# Designing an antibody Fv against a DUF1540 protein

The target is a small, cysteine-rich DUF1540 domain-containing protein from Eubacteriales. The site is mostly loops, with a short helical stretch and several acidic side chains.

Target sequence: MTSLQCDVKNCANFRDGCCCRPSIQVEGCTARGCDQTYCSSFQEKDGAFSNSCSCSVPNTALEIRCTAGNCVHQKNNACTASMISVCGSTACRKDETECASFSLN

Starting Fv: VH: EVQLVESGGDLVKPGGSLKLSCAASGFTFSDYYMSWVRQTPDKRLEWVATIKQDESSTYYPDSVKGRFTISRDNAKNTLYLQMSSLKSEDSAMYYCARIDSGDRLYLDYWGQGTLVTVSA VL: DIVMTQSPSSLTVTAGEKVTMSCTSSQSLLDFGNGKNRLTWYQQKPGQPPKVLIYWASTRESGVPDRFTGSGSGTDFTLTISSVQAEDLAVYYCQNYQSRRITFGGGTKLELK

Co-folded model of the target and the binder:
């Protein structure tokens, strides 16, 4: 379980810096920098999508699945960091998001 | 030795179009994200476009989105910028630049630039 | 978008003097997961393209003299030249690269008397 800060305001799963999903997927199997990663669980807000979490505490812990094998935090397709940030405050597409906490091994 | 050589800068009228090229050598071009950055006459730097290794994603600021198109030909080691609907504020030195392949998040090599002037 | 603001816009100094210049960002550039600030300093000498001096706010690029020091964290960053040399005549830019978007400060022009 990893604490997540997320600023991707256009994601349907975003609420007040948190993610409403129990888990997310970060892609970047050949990534050597954070700009080569993205959150594949990103879902662009649609006016009809209203299912969102209630984040009563800051930074809900969740499962972070990750293919970024060059990251020091990745082991067995999962993130082992205690906390990470996902960034993309103006993102309209998943490839405009990134794991900002990526650290090259 | 990494080299980036831009070409195609010219004097054009407002509303016109221009295609810039950047010839790359001294590195494996297809391994790198590439960018165009312009420098206006007042010396401000402004990012104008980025393209992934395989052209699957392109990124633009709002100031040029819809008017400019970045592309690349990895077989020719060449980066392109197609500019259309040019305005006087697009007058600048246009640099081709390579994004560091690691986690340093900077433009590690820049070309010499090519000058674009938009005036009546 | 993250706004990068540099001050002063220009400086005139005598060789050997200490120079400081600042860069502020509209949002924190510090990532808590890796502890690094995503702030780069560039030097652009007359007639040349920009060249990287410092990355991660404080780490010198290879070949950069140790008179160049980057400092600061979060939203406030400083570039210091401890003893200005004649070859340091340039414009200095700060830059952030986040979420595929690149933003530069307005630059600080360094001139020598």
């Amino acid at each position: 379980m990893t604490s997540l800060q997320c600023d991707v305001k256009n994601c349907a799963n975003f609420r007040d810096g948190c993610c409403c999903r129990p888990s997310i997927q970060v892609e970047g199997c050949t990534a050597r920098g954070c700009d080569q990663t993205y959150c594949s669980s990103f879902q662009e807000k649609d006016g009809a999508f209203s299912n969102s979490c209630s984040c009563s505490v800051p930074n809900t812990a969740l499962e972070i699945r990750c293919t970024a094998g060059n990251c020091v935090h990745q082991k067995n397709n999962a993130c082992t960091a205690s906390m990470i940030s996902v960034c993309g405050s103006t993102a309209c597409r998943k490839d405009e998001t990134e794991c900002a906490s990526f650290s090259l091994n | 030795e990494v080299q980036l050589v831009e070409s195609g800068g010219d004097l054009v009228k407002p509303g016109g179009s221009l295609k810039l090229s950047c010839a790359a050598s001294g590195f494996t071009f297809s391994d790198y994200y590439m960018s165009w950055v312009r420098q206006t006459p007042d010396k401000r730097l402004e990012w104008v476009a980025t393209i992934k290794q395989d052209e699957s994603s392109t990124y633009y600021p709002d100031s040029v989105k819809g008017r400019f198109t970045i592309s690349r030909d990895n077989a020719k080691n060449t980066l392109y910028l197609q500019m259309s609907s040019l305005k006087s504020e697009d007058s600048a030195m246009y640099y081709c630049a390579r994004i560091d392949s690691g986690d340093r998040l900077y433009l590690d090599y820049w070309g010499q630039g090519t000058l674009v002037t938009v005036s009546a | 978008d993250i706004v990068m603001t540099q001050s002063p816009s220009s400086l005139t100094v005598t060789a050997g003097e200490k120079v400081t210049m600042s860069c502020t960002s509209s949002q924190s550039l510090l990532d808590f997961g890796n502890g690094k600030n995503r702030l780069t300093w560039y030097q652009q000498k007359p007639g040349q393209p920009p060249k990287v001096l410092i990355y991660w706010a404080s780490t010198r690029e290879s070949g950069v003299p140790d008179r160049f020091t980057g400092s600061g964290s979060g939203t406030d960053f400083t570039l210091t030249i401890s003893s200005v040399q004649a070859e340091d005549l340039a414009v200095y830019y700060c830059q952030n690269y986040q979420s595929r978007r690149i933003t530069f400060g307005g630059g600080t022009k360094l001139e020598l008397k």

All structures and binding outcomes here are computational estimates; none has been measured. Binder residues carry H: or L: for the heavy or light chain, numbered sequentially along each, and unprefixed residues belong to the target. Each variant is compared with the parent, the best design so far.

## CDR-L3 and its partners

We begin with H:Ser57→Gln + L:Arg100→Tyr. The serine, in CDR-H2, hydrogen-bonds to Asp95. The arginine, in CDR-L3, hydrogen-bonds to the backbone of Asp35, Thr37, Asp95 and Thr97, bridging separate stretches of the target. This variant is predicted to bind far more weakly, with no reliable pose. A neutral ring probably suits this acidic patch poorly, though the longer glutamine may contribute.

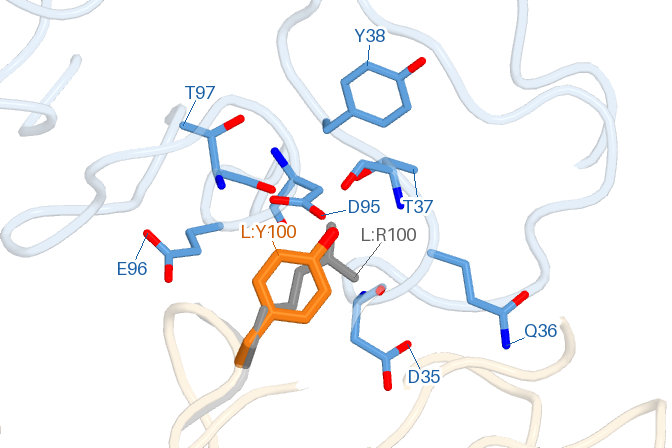
L:Arg100→Tyr on the parent's pose near Asp35, Thr37 and Asp95, with the old side chain gray, the new one orange and target residues blue. The close-ups each come from a single predicted structure, whose polar contacts are dashed; the text counts only contacts that most of the models share.

Next is L:Ser99→Pro + L:Arg100→Lys. Beside the bridging arginine, the serine hydrogen-bonds to the Gly88 backbone and, through its own backbone, to Glu98. The calculation strongly disfavors the pair and cannot place it confidently. Lysine keeps the charge, so suspicion falls on proline, which lacks both a hydroxyl and a backbone NH and restricts the loop.

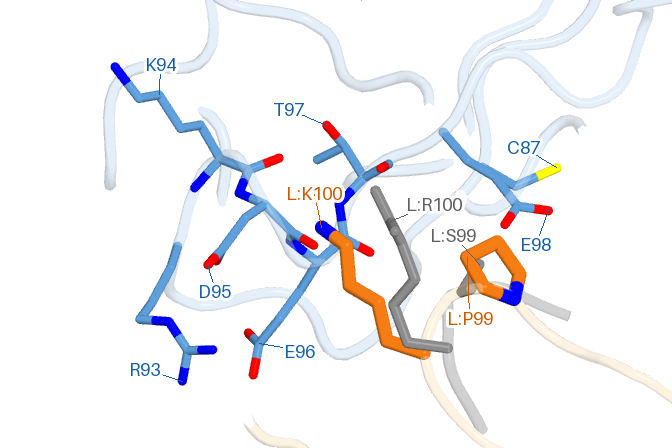
L:Ser99→Pro and L:Arg100→Lys on the parent's pose near Asp95, Glu96 and Glu98.

L:Arg38→Leu + L:Arg100→Ala replaces the CDR-L1 arginine salt-bridged to Glu98 along with the bridging one. Predicted binding is much weaker, and no convincing complex emerges. Removing both positive charges opposite an acidic surface is the likely cause.

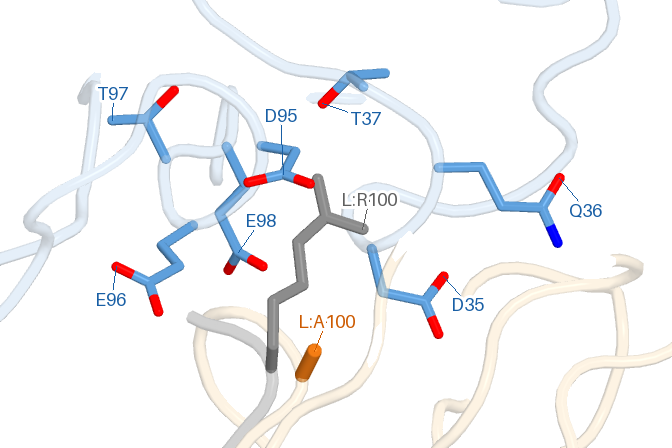
L:Arg100→Ala on the parent's pose near Asp35, Asp95 and Glu98.

## CDR-H2 and CDR-H3

In H:Gln53→Asn + H:Asp103→His, the glutamine only grazes Gln36, while the CDR-H3 aspartate bonds backbone to backbone with Arg32 and contacts Leu104. The calculation favors this variant, which becomes the parent. H:His103 now lies against Asp35 and Gln36, hydrogen-bonding to both; H:Asn53 has no steady contact, and H:Tyr33 lets go of Asp35. Shedding a negative charge near Asp35 may help, but the changes are not tested separately.

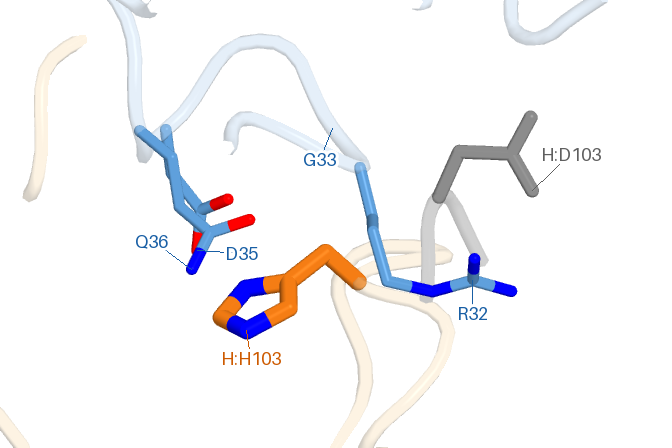
H:Asp103→His near Arg32, Asp35 and Gln36, with the old binder laid onto the new pose.

H:Tyr59→Ser + H:Ile99→Arg alters a tyrosine that rests on Asp95 and Glu96 and hydrogen-bonds to the Asp95 backbone, plus an isoleucine that just brushes Asp35. The variant is predicted to bind much more weakly and has no dependable pose. Serine probably cannot cover the same surface, and arginine may not fit despite its complementary charge.

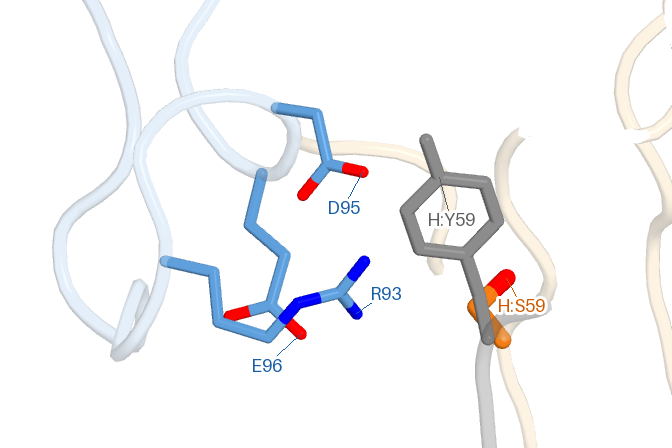
H:Tyr59→Ser near Arg93, Asp95 and Glu96.

## The loops around Asp35 and Gln36

With L:Gly33→Asn + L:Tyr97→Val, the CDR-L1 glycine is only marginally in touch with His73, Met83 and Ser101, whereas the CDR-L3 tyrosine packs against Asp35 and hydrogen-bonds to it. The pair is heavily disfavored by the calculation, leaving the pose uncertain. Valine cannot supply that hydrogen bond, and the glycine's position may have little room for a side chain.

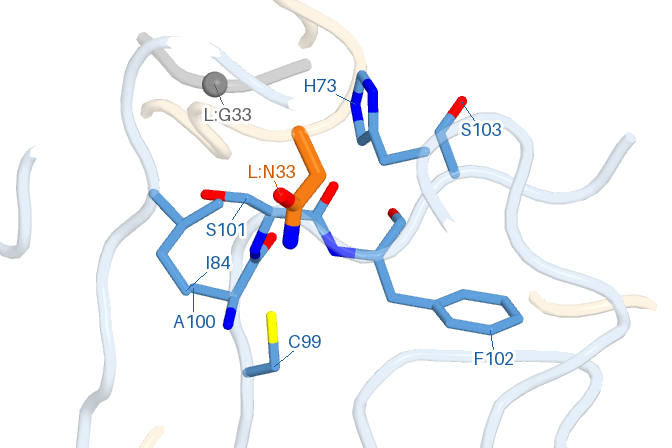
L:Gly33→Asn on the parent's pose near His73, Ser101 and Phe102.

H:His103→Asn + L:Arg100→Lys replaces the histidine on Asp35 and Gln36 and the bridging arginine, which in this parent also pairs with Glu98. This variant is predicted to bind more tightly and is carried forward. H:Asn103 hydrogen-bonds to the backbone of Arg32, Cys34 and Phe102. L:Lys100 keeps the backbone bonds to Thr37, Asp95 and Thr97 and still lies against Asp35 and Glu96. Lysine thus appears able to fill this role, which points to proline as the earlier problem, although the parent differs.

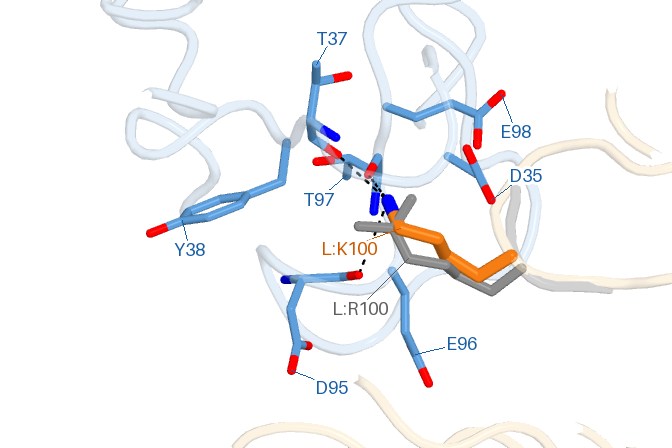
L:Arg100→Lys near Thr37, Asp95 and Thr97.

H:Tyr33→Gln + H:Gly102→Tyr changes a CDR-H1 tyrosine lying against Gln36 and a CDR-H3 glycine that skims Arg32 and Leu104. Predicted binding is about the same, so the parent stays. H:Gln33 keeps the Gln36 contact and hydrogen-bonds to Asp35, while H:Tyr102 leans on Leu104. These added contacts do not explain the flat result.

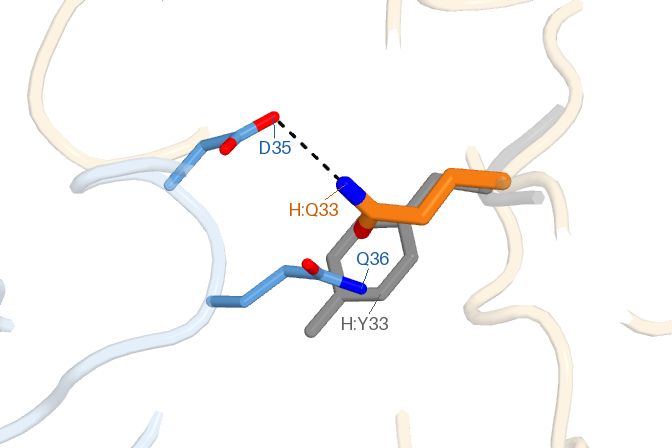
H:Tyr33→Gln beside Asp35 and Gln36.

## The light-chain face

In L:Gln98→Leu + L:Lys100→Gln, the original glutamine sits against Cys87 and the lysine holds the target's backbone. The calculation strongly disfavors this variant and finds no trustworthy pose. L:Gln100 could still donate hydrogen bonds, so lost charge and reach are plausible causes, though the leucine may share the blame.

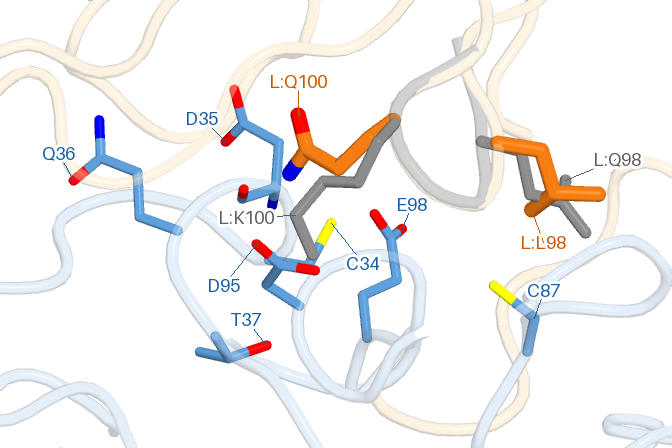
L:Gln98→Leu and L:Lys100→Gln on the parent's pose near Asp35, Cys87 and Asp95.

L:Asn34→Asp + L:Gln98→Ser changes a CDR-L1 asparagine hydrogen-bonded to the Ala100 backbone and shortens the glutamine on Cys87. Binding is predicted to be far weaker, again without a settled pose. Aspartate lacks the amide donor and brings negative charge toward an acidic site, while serine may fall short of Cys87.

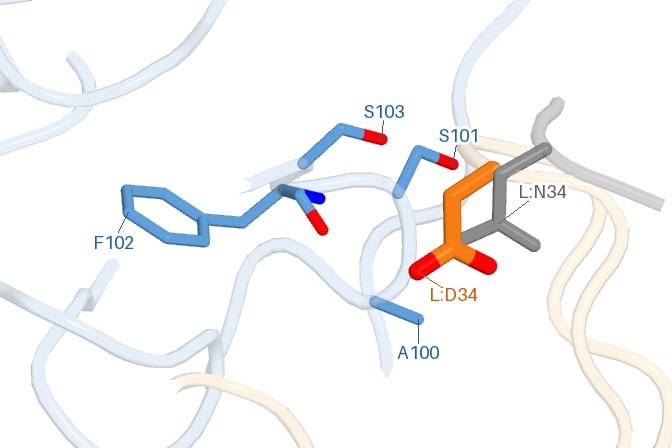
L:Asn34→Asp on the parent's pose near Ala100, Ser101 and Phe102.

## The heavy-chain face

H:Asp31→Tyr + H:Tyr33→Asn changes an aspartate with no lasting target contact and the tyrosine against Gln36, both in CDR-H1. The pair is favored by the calculation and becomes the parent. H:Tyr31 rests on Arg32, and its backbone hydrogen-bonds to Gln36. H:Asn33 hydrogen-bonds to Gln36 and the Asp35 backbone. CDR-H2 also engages, with H:Lys52 and H:Asn53 against Gln36 and H:Asp54 bonding to Thr30, while CDR-H3 gives up its backbone bonds to Arg32. A closer fit around Gln36 seems the likely benefit, though neither change can be credited alone.

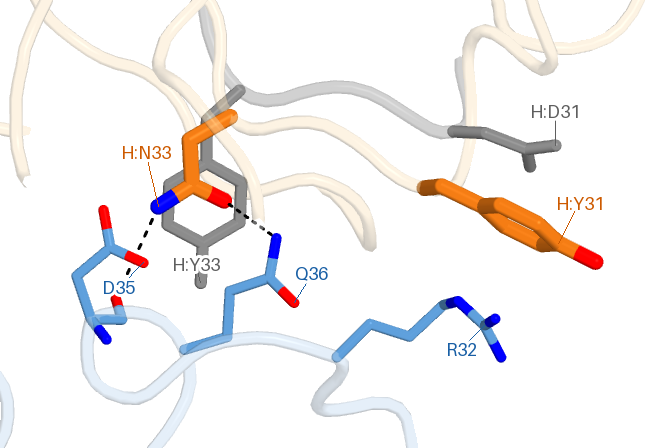
H:Asp31→Tyr and H:Tyr33→Asn near Arg32, Asp35 and Gln36.

H:Tyr59→Gly + H:Leu105→Phe removes the ring over Asp95 and Glu96 and enlarges the CDR-H3 leucine touching Asp35. This variant is predicted to bind more weakly. H:Gly59 makes no stable contact, H:Phe105 meets Cys34 instead of Asp35, and L:Lys100 loses its contact with Glu96. Together with the serine variant, this suggests the tyrosine helps seat the target's helical stretch.

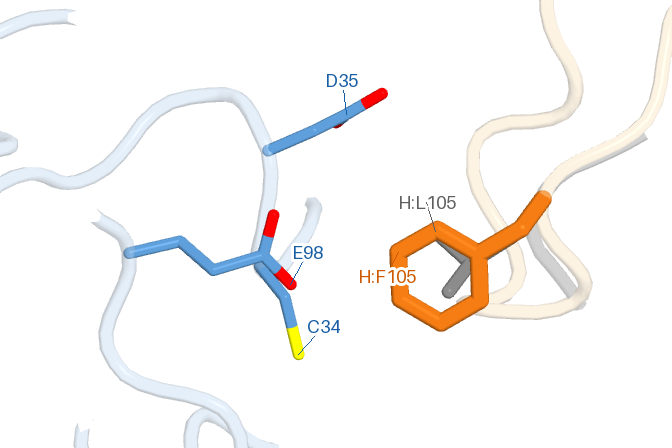
H:Leu105→Phe near Cys34, Asp35 and Glu98.

## The rim and center of the site

In L:Phe32→His + L:Arg101→His, the CDR-L1 phenylalanine lies against Asp7 and the CDR-L3 arginine forms a salt bridge with Glu96. The calculation finds little difference, and the parent is retained. L:His32 contacts Gln5, and L:His101 hydrogen-bonds to Glu96. Both positions appear tolerant, perhaps because histidine supplies a substitute contact at each.

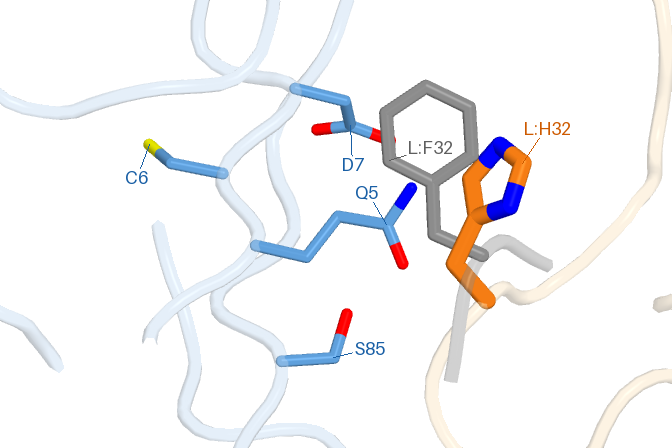
L:Phe32→His near Gln5, Asp7 and Ser85.

H:Asn103→Met + L:Lys100→Asn replaces the asparagine bonded to the Cys34 and Phe102 backbone, along with the bridging lysine. Predicted binding is far weaker. H:Met103 touches Cys34 but loses those hydrogen bonds, and L:Asn100 retains only the bond to Asp95. A short, neutral amide probably cannot span the patch as lysine does.

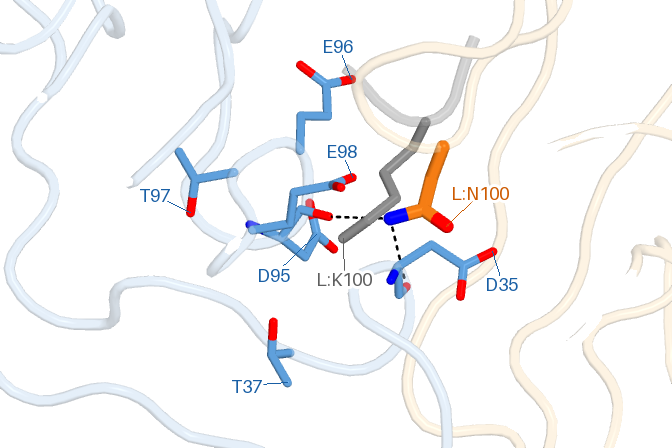
L:Lys100→Asn near Thr37, Asp95 and Thr97.

H:Asn103→Val + H:Leu105→Tyr changes that same asparagine and the leucine on Asp35. The variant is predicted to bind about as tightly as the parent, which stays. H:Val103 has no consistent contact, while H:Tyr105 packs against Glu98 and hydrogen-bonds to it. Either the tyrosine compensates or the asparagine's bonds are dispensable, which would make the lost lysine the likelier cause of the preceding drop.

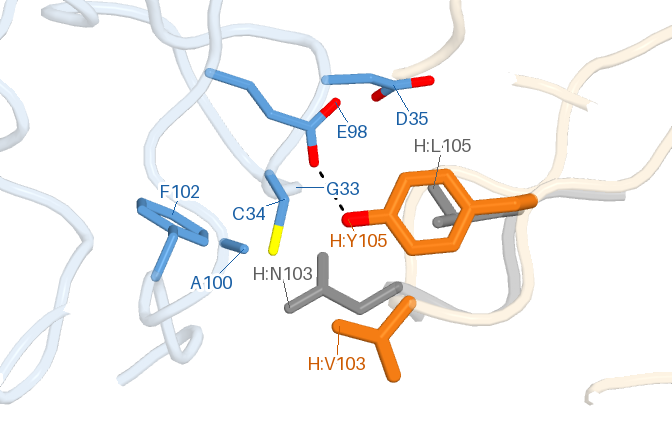
H:Asn103→Val and H:Leu105→Tyr near Cys34, Glu98 and Phe102.

## What this target wants

The best design carries H:Asp31→Tyr + H:Tyr33→Asn + H:Gln53→Asn + H:Asp103→Asn + L:Arg100→Lys. It is predicted to bind far more tightly than the starting Fv, with a confidently modelled interface.

Best design: VH: EVQLVESGGDLVKPGGSLKLSCAASGFTFSYYNMSWVRQTPDKRLEWVATIKNDESSTYYPDSVKGRFTISRDNAKNTLYLQMSSLKSEDSAMYYCARIDSGNRLYLDYWGQGTLVTVSA VL: DIVMTQSPSSLTVTAGEKVTMSCTSSQSLLDFGNGKNRLTWYQQKPGQPPKVLIYWASTRESGVPDRFTGSGSGTDFTLTISSVQAEDLAVYYCQNYQSKRITFGGGTKLELK

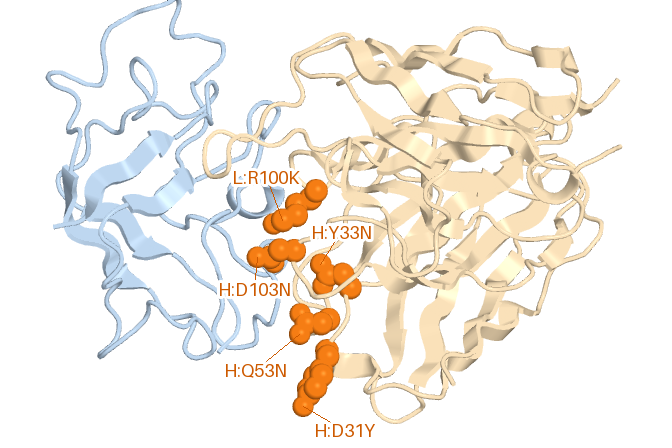
The whole final complex, with the target pale blue, the binder pale orange and side chains that differ from the start as orange spheres.

The predictions most consistently favor a long, positive side chain, lysine or arginine, at L:100, reaching the backbone of Thr37, Asp95 and Thr97. They also favor keeping the H:Tyr59 ring over Asp95 and Glu96, and pairing an aromatic H:Tyr31 on Arg32 with a small amide, H:Asn33, at Asp35 and Gln36.

Since changes come in pairs, support is less direct for keeping L:Tyr97 on Asp35, L:Arg38 opposite Glu98, and the polar L:Gln98 and L:Ser99 along the Gly88–Thr90 loop. There appears to be more freedom at L:32, L:101, H:102, H:103 and H:105.

Above all, the calculation argues against a neutral residue at L:100 and a small one at H:59. Proline at L:99, arginine at H:99 and aspartate at L:34 also look risky. Extra contacts alone do not guarantee tighter predicted binding.